# Design review: a nanobody against an AsnC family protein

The target is an AsnC family protein from Pelagimonas varians: MTCLFVQIQCRPGTTYKVADEIALREFHSELYSTSGQYELLMKLYVPEDEDVGKYINAKLMDIDGIERTFTTLTFKAF

The starting nanobody, numbered sequentially along its chain: QVQLQESGGGLVAAGGSLRLSCAASGNFYRVVKWGWYRQAPGKERELVASINSGGTTKYADSVKGRFTISRDNAKNTVYLAMASLKPEDTAVYYCAARVQLSDPNSYDEVKYKEYWGQGTQVTVSS

Backbone model:
């Protein structure tokens, strides 16, 4: 399992709706609202044999309100 | 830079049928979700039907069993087959699309945006 972080930018007024939808789908390990350019930060684990971009997109693309995502890979936990 | 063009509206007698089409053109990776909405004079715009990338459909209760949404991904086109039309179905029908603008193979950034057509009039006479 590869640990990933996804920053999620939401259309104004939709952040809680997007967060609720992610929570209902239960594919994430942690979800936070954040300051800055993005409204949400999601931590999740992806099977190592999966295409990361396609995996994340399949989980998020049907959630109305998401305008942009940015995915950060991790290599090592300290 | 994405445009949606509806077609297929018009005047039809009650009990008749129409088929609406909406095509997306421009610079984008794919349409992830299509919706048909309608707005009658003096009423709020309402969802009529939607279809997501996996083919899952949703219908307003007032049109279940009479309307069928379908999509042709190769043509970037959505359809609404309307049967057993009633005067109450008279409205301007709008196509909406949630579009993925960026290639998911570049895992770092993905962009989405919603687009609307200009609408097509459907009039059902008694």
């Amino acid at each position: 399992m590869t640990c990933l972080f996804v920053q999620i930018q939401c259309r104004p007024g939709t952040t809680y709706k997007v967060a609720d939808e992610i929570a209902l789908r239960e594919f994430h390990s942690e979800l936070y609202s954040t300051s800055g350019q993005y409204e949400l930060l999601m931590k999740l684990y992806v099977p190592e044999d999966e295409d990361v971009g396609k995996y994340i997109n399949a989980k998020l693309m049907d959630i109305d309100g998401i305008e942009r995502t940015f995915t950060t890979l991790t290599f090592k936990a300290f | 830079q994405v445009q949606l063009q509806e077609s297929g509206g018009g005047l039809v007698a009650a009990g008749g049928s129409l088929r609406l089409s909406c095509a997306a053109s421009g610079n984008f990776y794919r349409v992830v979700k299509w919706g048909w909405y309608r707005q009658a004079p003096g009423k709020e715009r309402e969802l009529v039907a939607s279809i997501n990338s996996g083919g899952t459909t949703k219908y307003a209760d007032s049109v279940k069993g009479r309307f069928t949404i379908s999509r042709d991904n190769a043509k970037n086109t959505v359809y609404l087959a309307m049967a057993s039309l009633k005067p109450e179905d008279t409205a301007v029908y709008y196509c909406a699309a949630r579009v993925q603008l960026s290639d998911p193979n570049s895992y770092d950034e993905v962009k989405y945006k919603e687009y609307w057509g200009q609408g097509t009039q459907v009039t059902v006479s008694s």

All structures and binding changes here are computed predictions, not measurements.

## CDR3 and CDR2 around target residues 61 to 67

The first design carries p.Arg98Tyr/p.Asn105Arg/p.Tyr112Pro, all in CDR3. Binder Arg98 hydrogen-bonds to the backbone of target Met61, Ile63 and Ile66, while Asn105 grazes target Asp51 and Lys54. Binder Tyr112 hydrogen-bonds to target Asn57, rests against Met61 and Ile66, and pairs backbones with Glu67. For this binder, predicted association is strongly disfavored relative to the start. No reliable pose emerges. Losing arginine's hydrogen bonds could be responsible, as could proline's missing backbone NH.

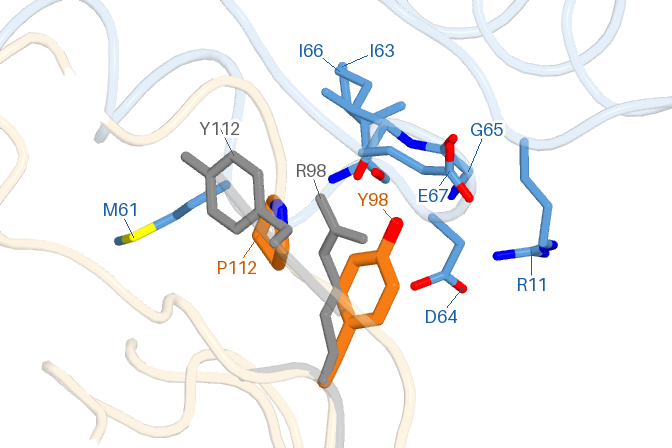
Edits p.Tyr112Pro/p.Arg98Tyr overlaid on the earlier pose near target Met61, Ile66 and Glu67, with old side chains gray, new ones orange and target residues blue. Here and below, any dashes link polar atoms that lie close in one sampled model; only those that persist from model to model count as bonds in the text.

The start remains the current lead, and p.Arg98Leu alone replaces the arginine that bonds to the target backbone. With this edit, the complex is expected to be far less stable. It cannot be placed with confidence, plausibly because leucine's side chain offers backbone carbonyls no hydrogen bonds.

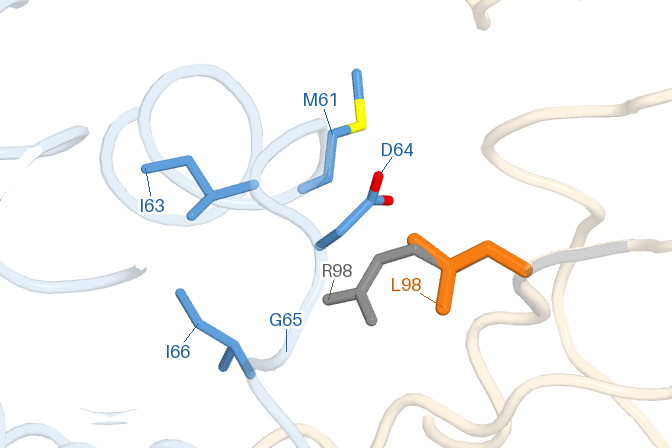
Edit p.Arg98Leu overlaid on the earlier pose, beside target Met61, Ile63 and Ile66.

In CDR2, p.Ser53Lys replaces a serine that skims target Met61 and Asp62. When it is applied, predicted binding should persist about unchanged, and the edit is not kept. Lysine leans on target Met61, but binder Arg30 and Pro104 lose contacts with target Asn57, so gains and losses may cancel.

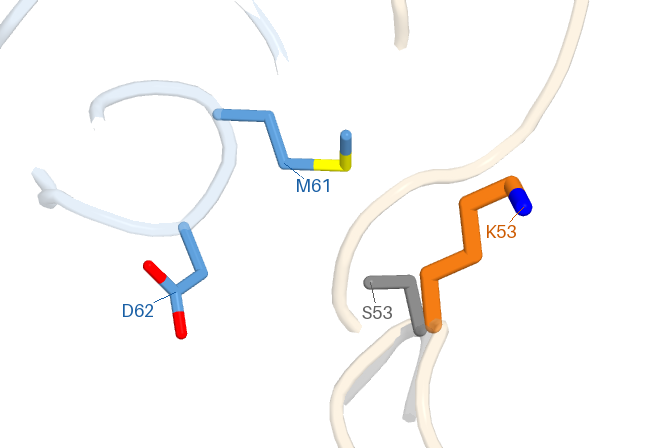
Edit p.Ser53Lys beside target Met61 and Asp62.

Edit p.Arg98Gln puts a neutral, polar side chain in place of the backbone-binding arginine. This variant's computed affinity is far lower than the current lead's, and its pose is uncertain. Glutamine can donate hydrogen bonds, so the site probably needs arginine's reach or charged guanidinium group too.

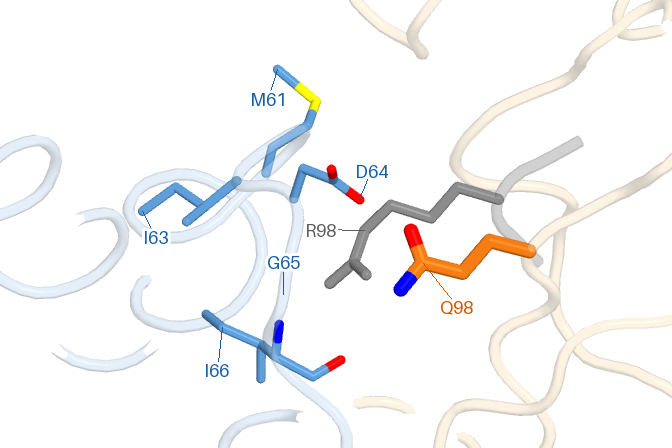
Edit p.Arg98Gln near target Met61, Ile63 and Ile66.

## CDR3 along the target strand

Edit p.Lys111Arg changes a lysine lying against target Arg68, despite their like charges. For the binder carrying it, predicted association is favored, and it becomes the current lead. Arginine lies against the same residue. Guanidinium groups spread their charge and can stack, which may make the pairing easier to tolerate.

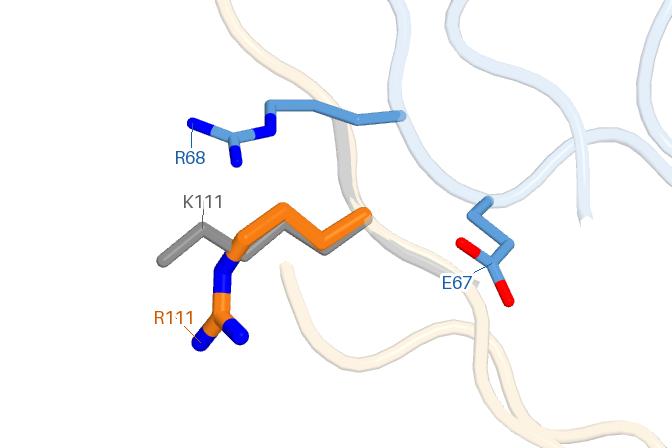
Edit p.Lys111Arg beside target Glu67 and Arg68.

Next is p.Asp108Glu/p.Val110Ile/p.Tyr112Phe. These positions pair backbones with target Thr71, Thr69 and Glu67, respectively. Binder Asp108 also touches target Phe70, and Tyr112 reaches target Asn57, Met61 and Ile66. Assuming the binder acquires all three, the modelled complex is much more stable, and this becomes the current lead, retaining Arg111.

The backbone pairing survives, and Glu108 still meets target Phe70. Binder Ile110 adds packing against target Ile56 and Asn57. Binder Phe112 keeps its nonpolar partners but gives up the bond to target Asn57, which now bonds to the backbone of binder Pro104 and Ser106. Fuller packing may explain the gain, though no single edit can be credited.

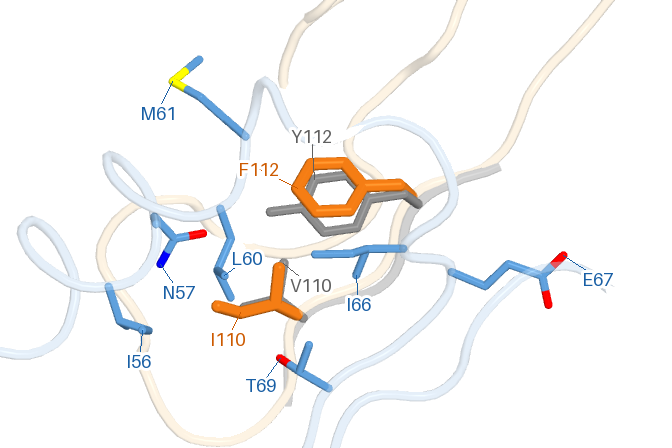
Edits p.Tyr112Phe/p.Val110Ile among target Ile56, Asn57, Met61 and Ile66.

Edit p.Glu109Tyr replaces a glutamate salt-bridged to target Arg68. With it applied, binding is predicted to stay about the same, and the current lead stands. Tyrosine settles against target Phe70 instead, perhaps trading the charge pair for aromatic contact of similar worth.

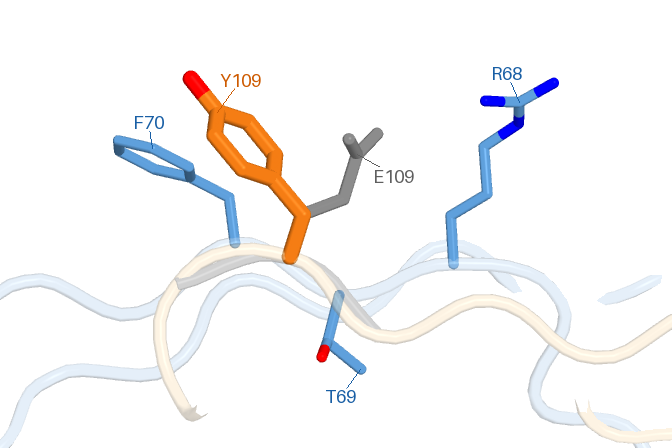
Edit p.Glu109Tyr beside target Arg68, Thr69 and Phe70.

In p.Val31Ile/p.Asn105Ser/p.Glu108Arg, the CDR1 valine has no lasting target contact, Asn105 rests on target Lys54, and Glu108 on target Phe70. The variant's predicted affinity is far lower than the current lead's. Binder Ile31 stays uninvolved, Ser105 only brushes target Asp51, and Arg108 keeps its backbone pairing but leaves target Phe70. Binder Pro104 and Ser106 lose their bonds to target Asn57, suggesting a shifted loop.

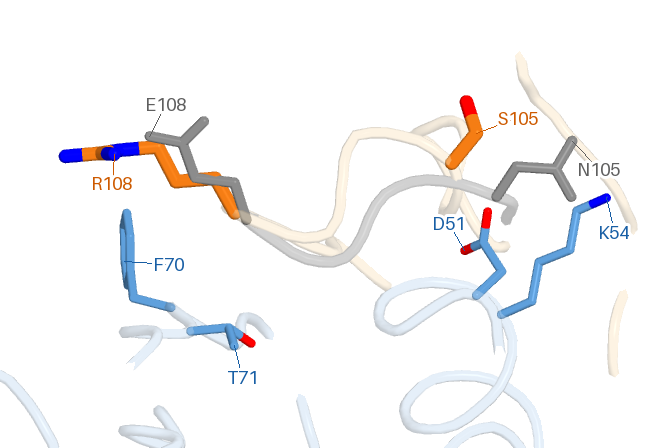
Edits p.Glu108Arg/p.Asn105Ser with target Asp51, Lys54, Phe70 and Thr71.

Edit p.Phe112Ala removes the ring lying on target Met61 and Ile66. For this binder, computed association is strongly disfavored relative to the current lead. Alanine keeps the backbone pairing and touches target Met61 but no longer reaches Ile66, so filling this nonpolar patch appears important.

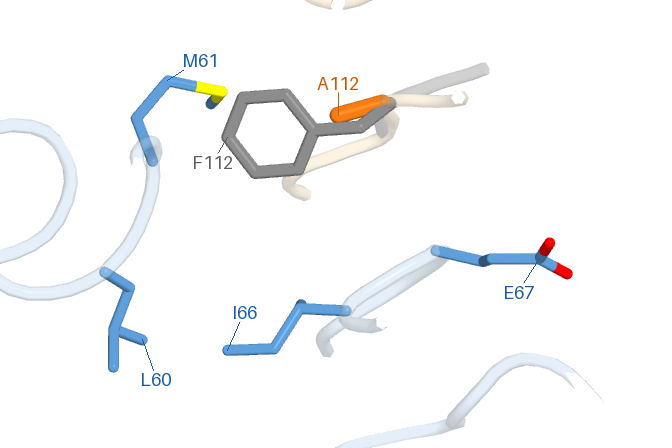
Edit p.Phe112Ala with target Leu60, Met61, Ile66 and Glu67.

## The target helix and its surroundings

In CDR1, p.Arg30Lys changes an arginine resting on target Met61. Assuming this edit, the complex is predicted to be far less stable. Lysine hardly reaches that methionine, and binder residues 104 to 106 lose contacts with target Lys54 and Asn57. Charge is conserved, so arginine's length or shape probably matters.

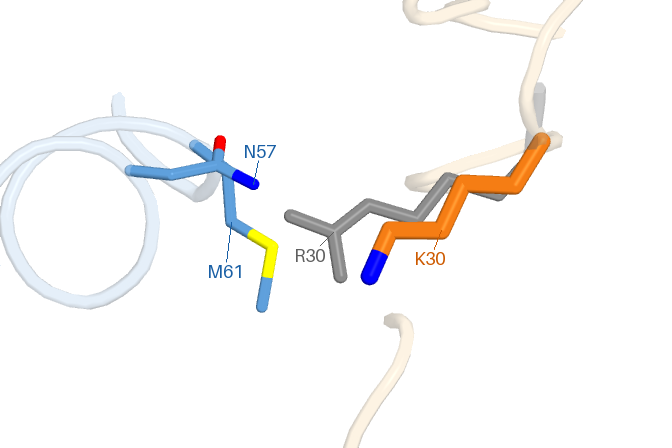
Edit p.Arg30Lys near target Asn57 and Met61.

The design p.Arg30Met/p.Pro104Asn/p.Arg111Tyr alters that same arginine, a proline whose backbone bonds to target Asn57, and the arginine near target Arg68. When these are applied, modelled binding should weaken greatly. Binder Met30 has no steady partner, Asn104 only grazes target Lys54 and Asn57, and Tyr111 lies on target Arg68. Lost helix contacts may outweigh any relief of charge repulsion, but the edits cannot be separated.

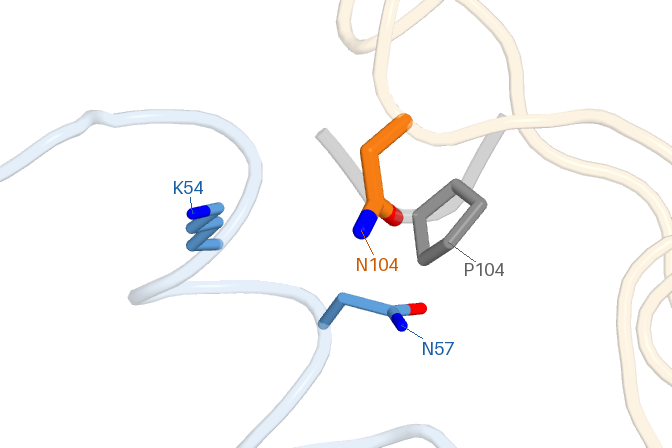
Edit p.Pro104Asn beside target Lys54 and Asn57.

Edit p.Gly54Ser adds a small side chain to CDR2, where glycine makes marginal contact with target Asp62. Seemingly, predicted affinity is about the same as the current lead's, and the edit is not kept. Serine's contact is just as faint, consistent with a peripheral position.

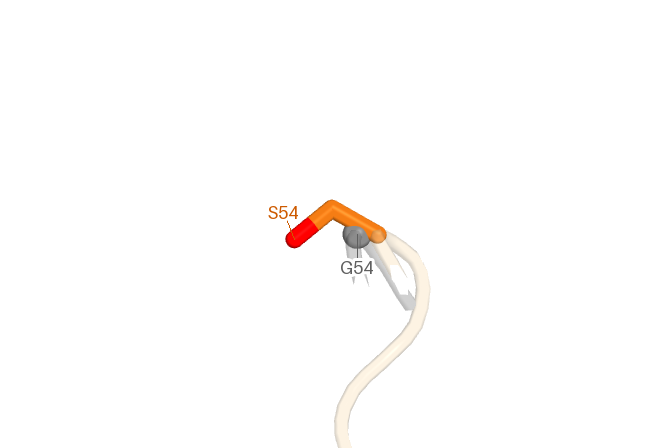
Edit p.Gly54Ser, with no target residue near enough to be drawn.

Edit p.Pro104Phe places an aromatic residue where proline's backbone bonds to target Asn57. For the binder carrying it, predicted association is strongly disfavored. Phenylalanine covers target Gly53, Lys54 and Asn57, but the backbone bonds from binder positions 104 and 106 vanish, as does Asn105's packing. Proline's rigidity may hold this loop in shape.

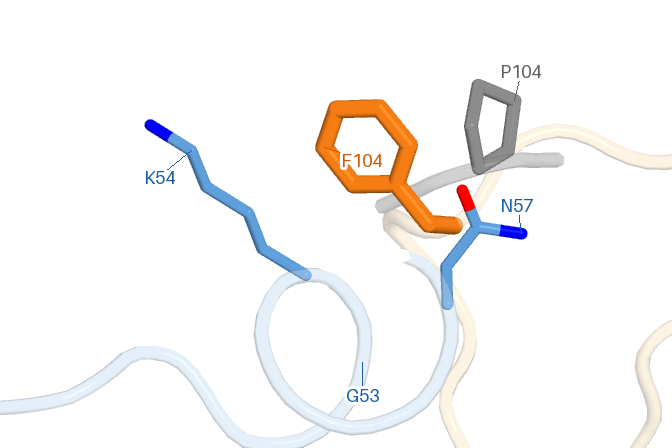
Edit p.Pro104Phe beside target Gly53, Lys54 and Asn57.

In p.Trp34Met/p.Ser102Thr/p.Glu108Tyr, only the glutamate has steady partners, target Phe70 and Thr71. With these edits, the complex is expected to be much less stable. Binder Tyr108 keeps the backbone pairing but loses target Phe70, and the loop's backbone bonds to target Asn57 disappear. Binder Met34 in CDR1 and Thr102 in CDR3 gain no lasting contact, though they might alter the nanobody's own structure. The cause is unresolved.

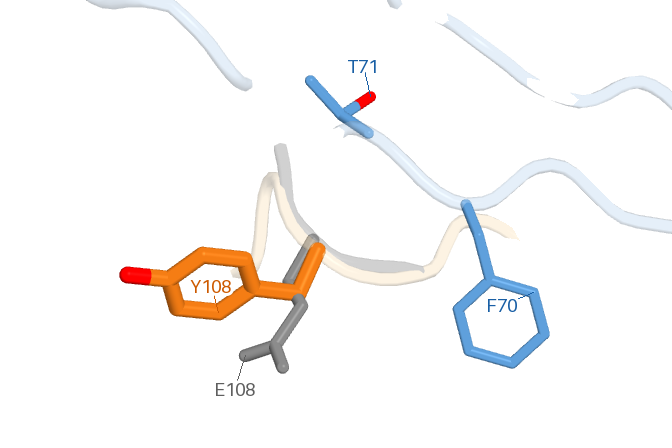
Edit p.Glu108Tyr beside target Phe70 and Thr71.

Edit p.Pro104Leu swaps the proline bonded to target Asn57 for a flexible aliphatic residue. Once it is applied, predicted binding weakens sharply. Leucine touches target Lys54 and Asn57 without the hydrogen bond, and binder Asn105 loses its packing. Again, added side-chain contact seems a poor substitute for proline's geometry.

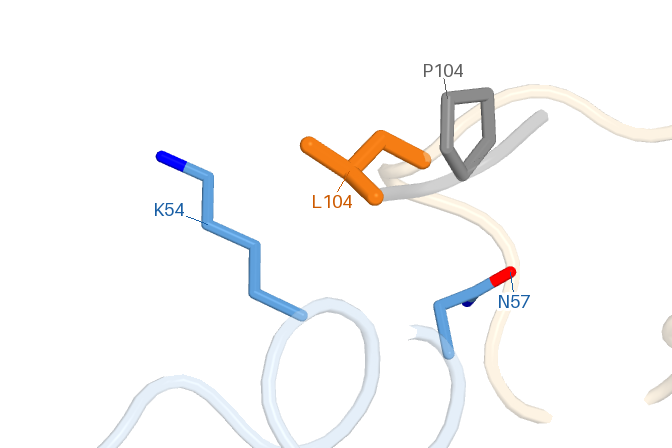
Edit p.Pro104Leu beside target Lys54 and Asn57.

## Where the target's helix, loop and strand meet

The design p.Asn105Ser/p.Glu108Arg/p.Ile110Tyr changes residues touching, in turn, target Lys54, Phe70, and Ile56 with Asn57. Its computed affinity is far lower than the current lead's. Binder Ser105 disengages, Arg108 keeps target Phe70 this time, and Tyr110 adds a bond to target Gly53's backbone, while binder Arg30 leaves target Met61. These mixed changes do not clearly explain the result. The edits at 105 and 108 also appear in an earlier disfavored design, so tyrosine cannot be singled out.

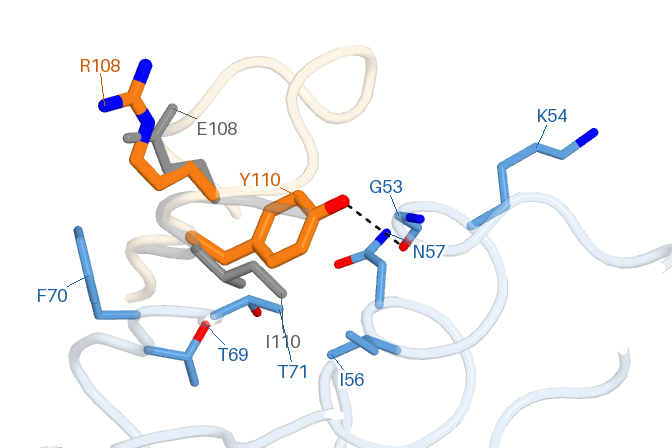
Edits p.Ile110Tyr/p.Glu108Arg with target Gly53, Ile56, Asn57, Thr69 and Phe70.

Edit p.Phe112Leu exchanges the ring on target Met61 and Ile66 for a branched side chain. For this binder, predicted association is disfavored, though less severely than with alanine. Leucine retains the backbone pairing but loses both packing partners, while binder Ile110 picks up target Leu60 and Thr69. Its nonpolar bulk may partly stand in for the ring.

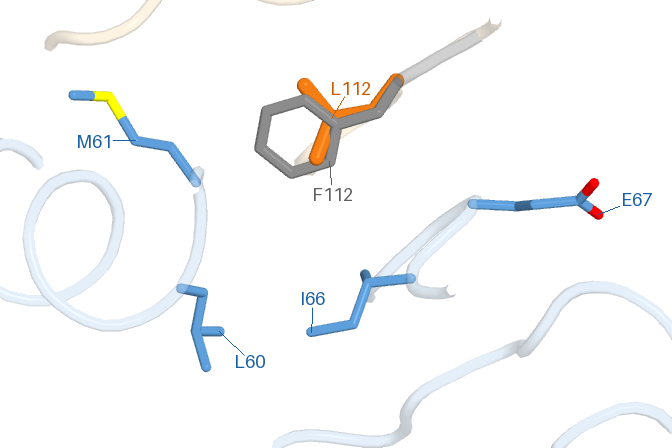
Edit p.Phe112Leu with target Leu60, Met61, Ile66 and Glu67.

In p.Lys33Ile/p.Arg98Leu/p.Pro104Ser, the CDR1 lysine is salt-bridged to target Asp64, the arginine bonds to the backbone of target Ile63 and Ile66, and the proline to target Asn57. Assuming all three edits, the complex is predicted to be far less stable. No dependable pose is found. The earlier result for p.Arg98Leu alone could account for this, leaving the salt bridge's value unknown.

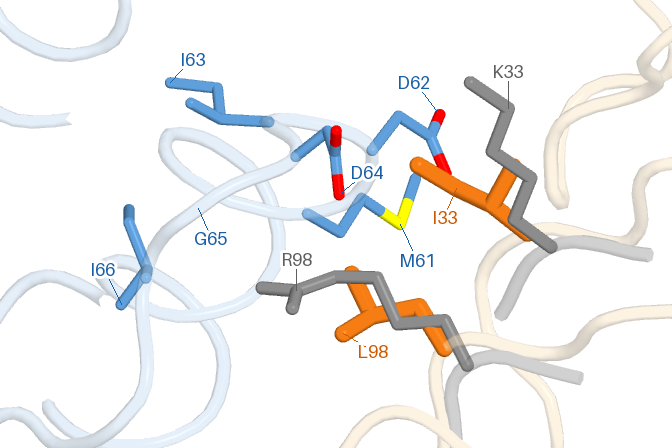
Edits p.Arg98Leu/p.Lys33Ile near target Met61, Ile63, Asp64 and Ile66.

## The whole interface

The best design carries p.Asp108Glu/p.Val110Ile/p.Lys111Arg/p.Tyr112Phe. Its interface is confidently modelled, and it is predicted to bind far better than the start.

Its sequence: QVQLQESGGGLVAAGGSLRLSCAASGNFYRVVKWGWYRQAPGKERELVASINSGGTTKYADSVKGRFTISRDNAKNTVYLAMASLKPEDTAVYYCAARVQLSDPNSYEEIRFKEYWGQGTQVTVSS

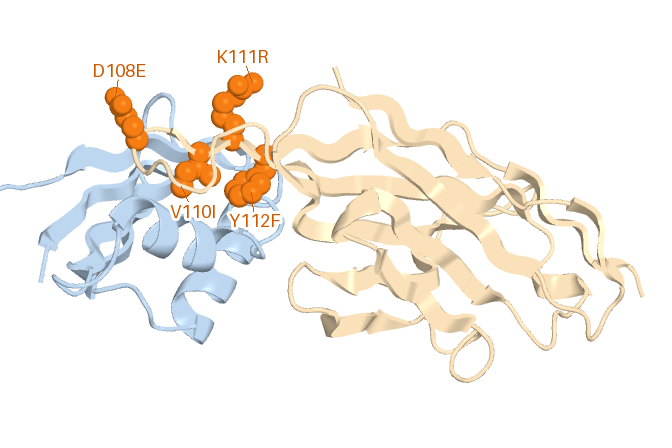
The final complex, with the target pale blue, the binder pale orange and side chains that differ from the start as orange spheres.

The predictions favor a CDR3 that pairs its backbone with the target strand through positions 108, 110 and 112. Glutamate, isoleucine and phenylalanine there are favored as a set, with separate support for a ring at 112 covering target Met61 and Ile66. Arginine is preferred to lysine at binder positions 111 and 30. Binder Arg98 appears essential for bonding to the target backbone, and Pro104 for shaping the loop beside target Asn57.

Binder positions 53, 54 and 109 each tolerate the one substitution tried, without predicted gain. The predictions argue against replacing binder Arg98, Pro104 or Arg30 and against shrinking Phe112. Arginine or tyrosine at 108 and serine at 105 also merit caution, although they are disfavored only in combination with other edits.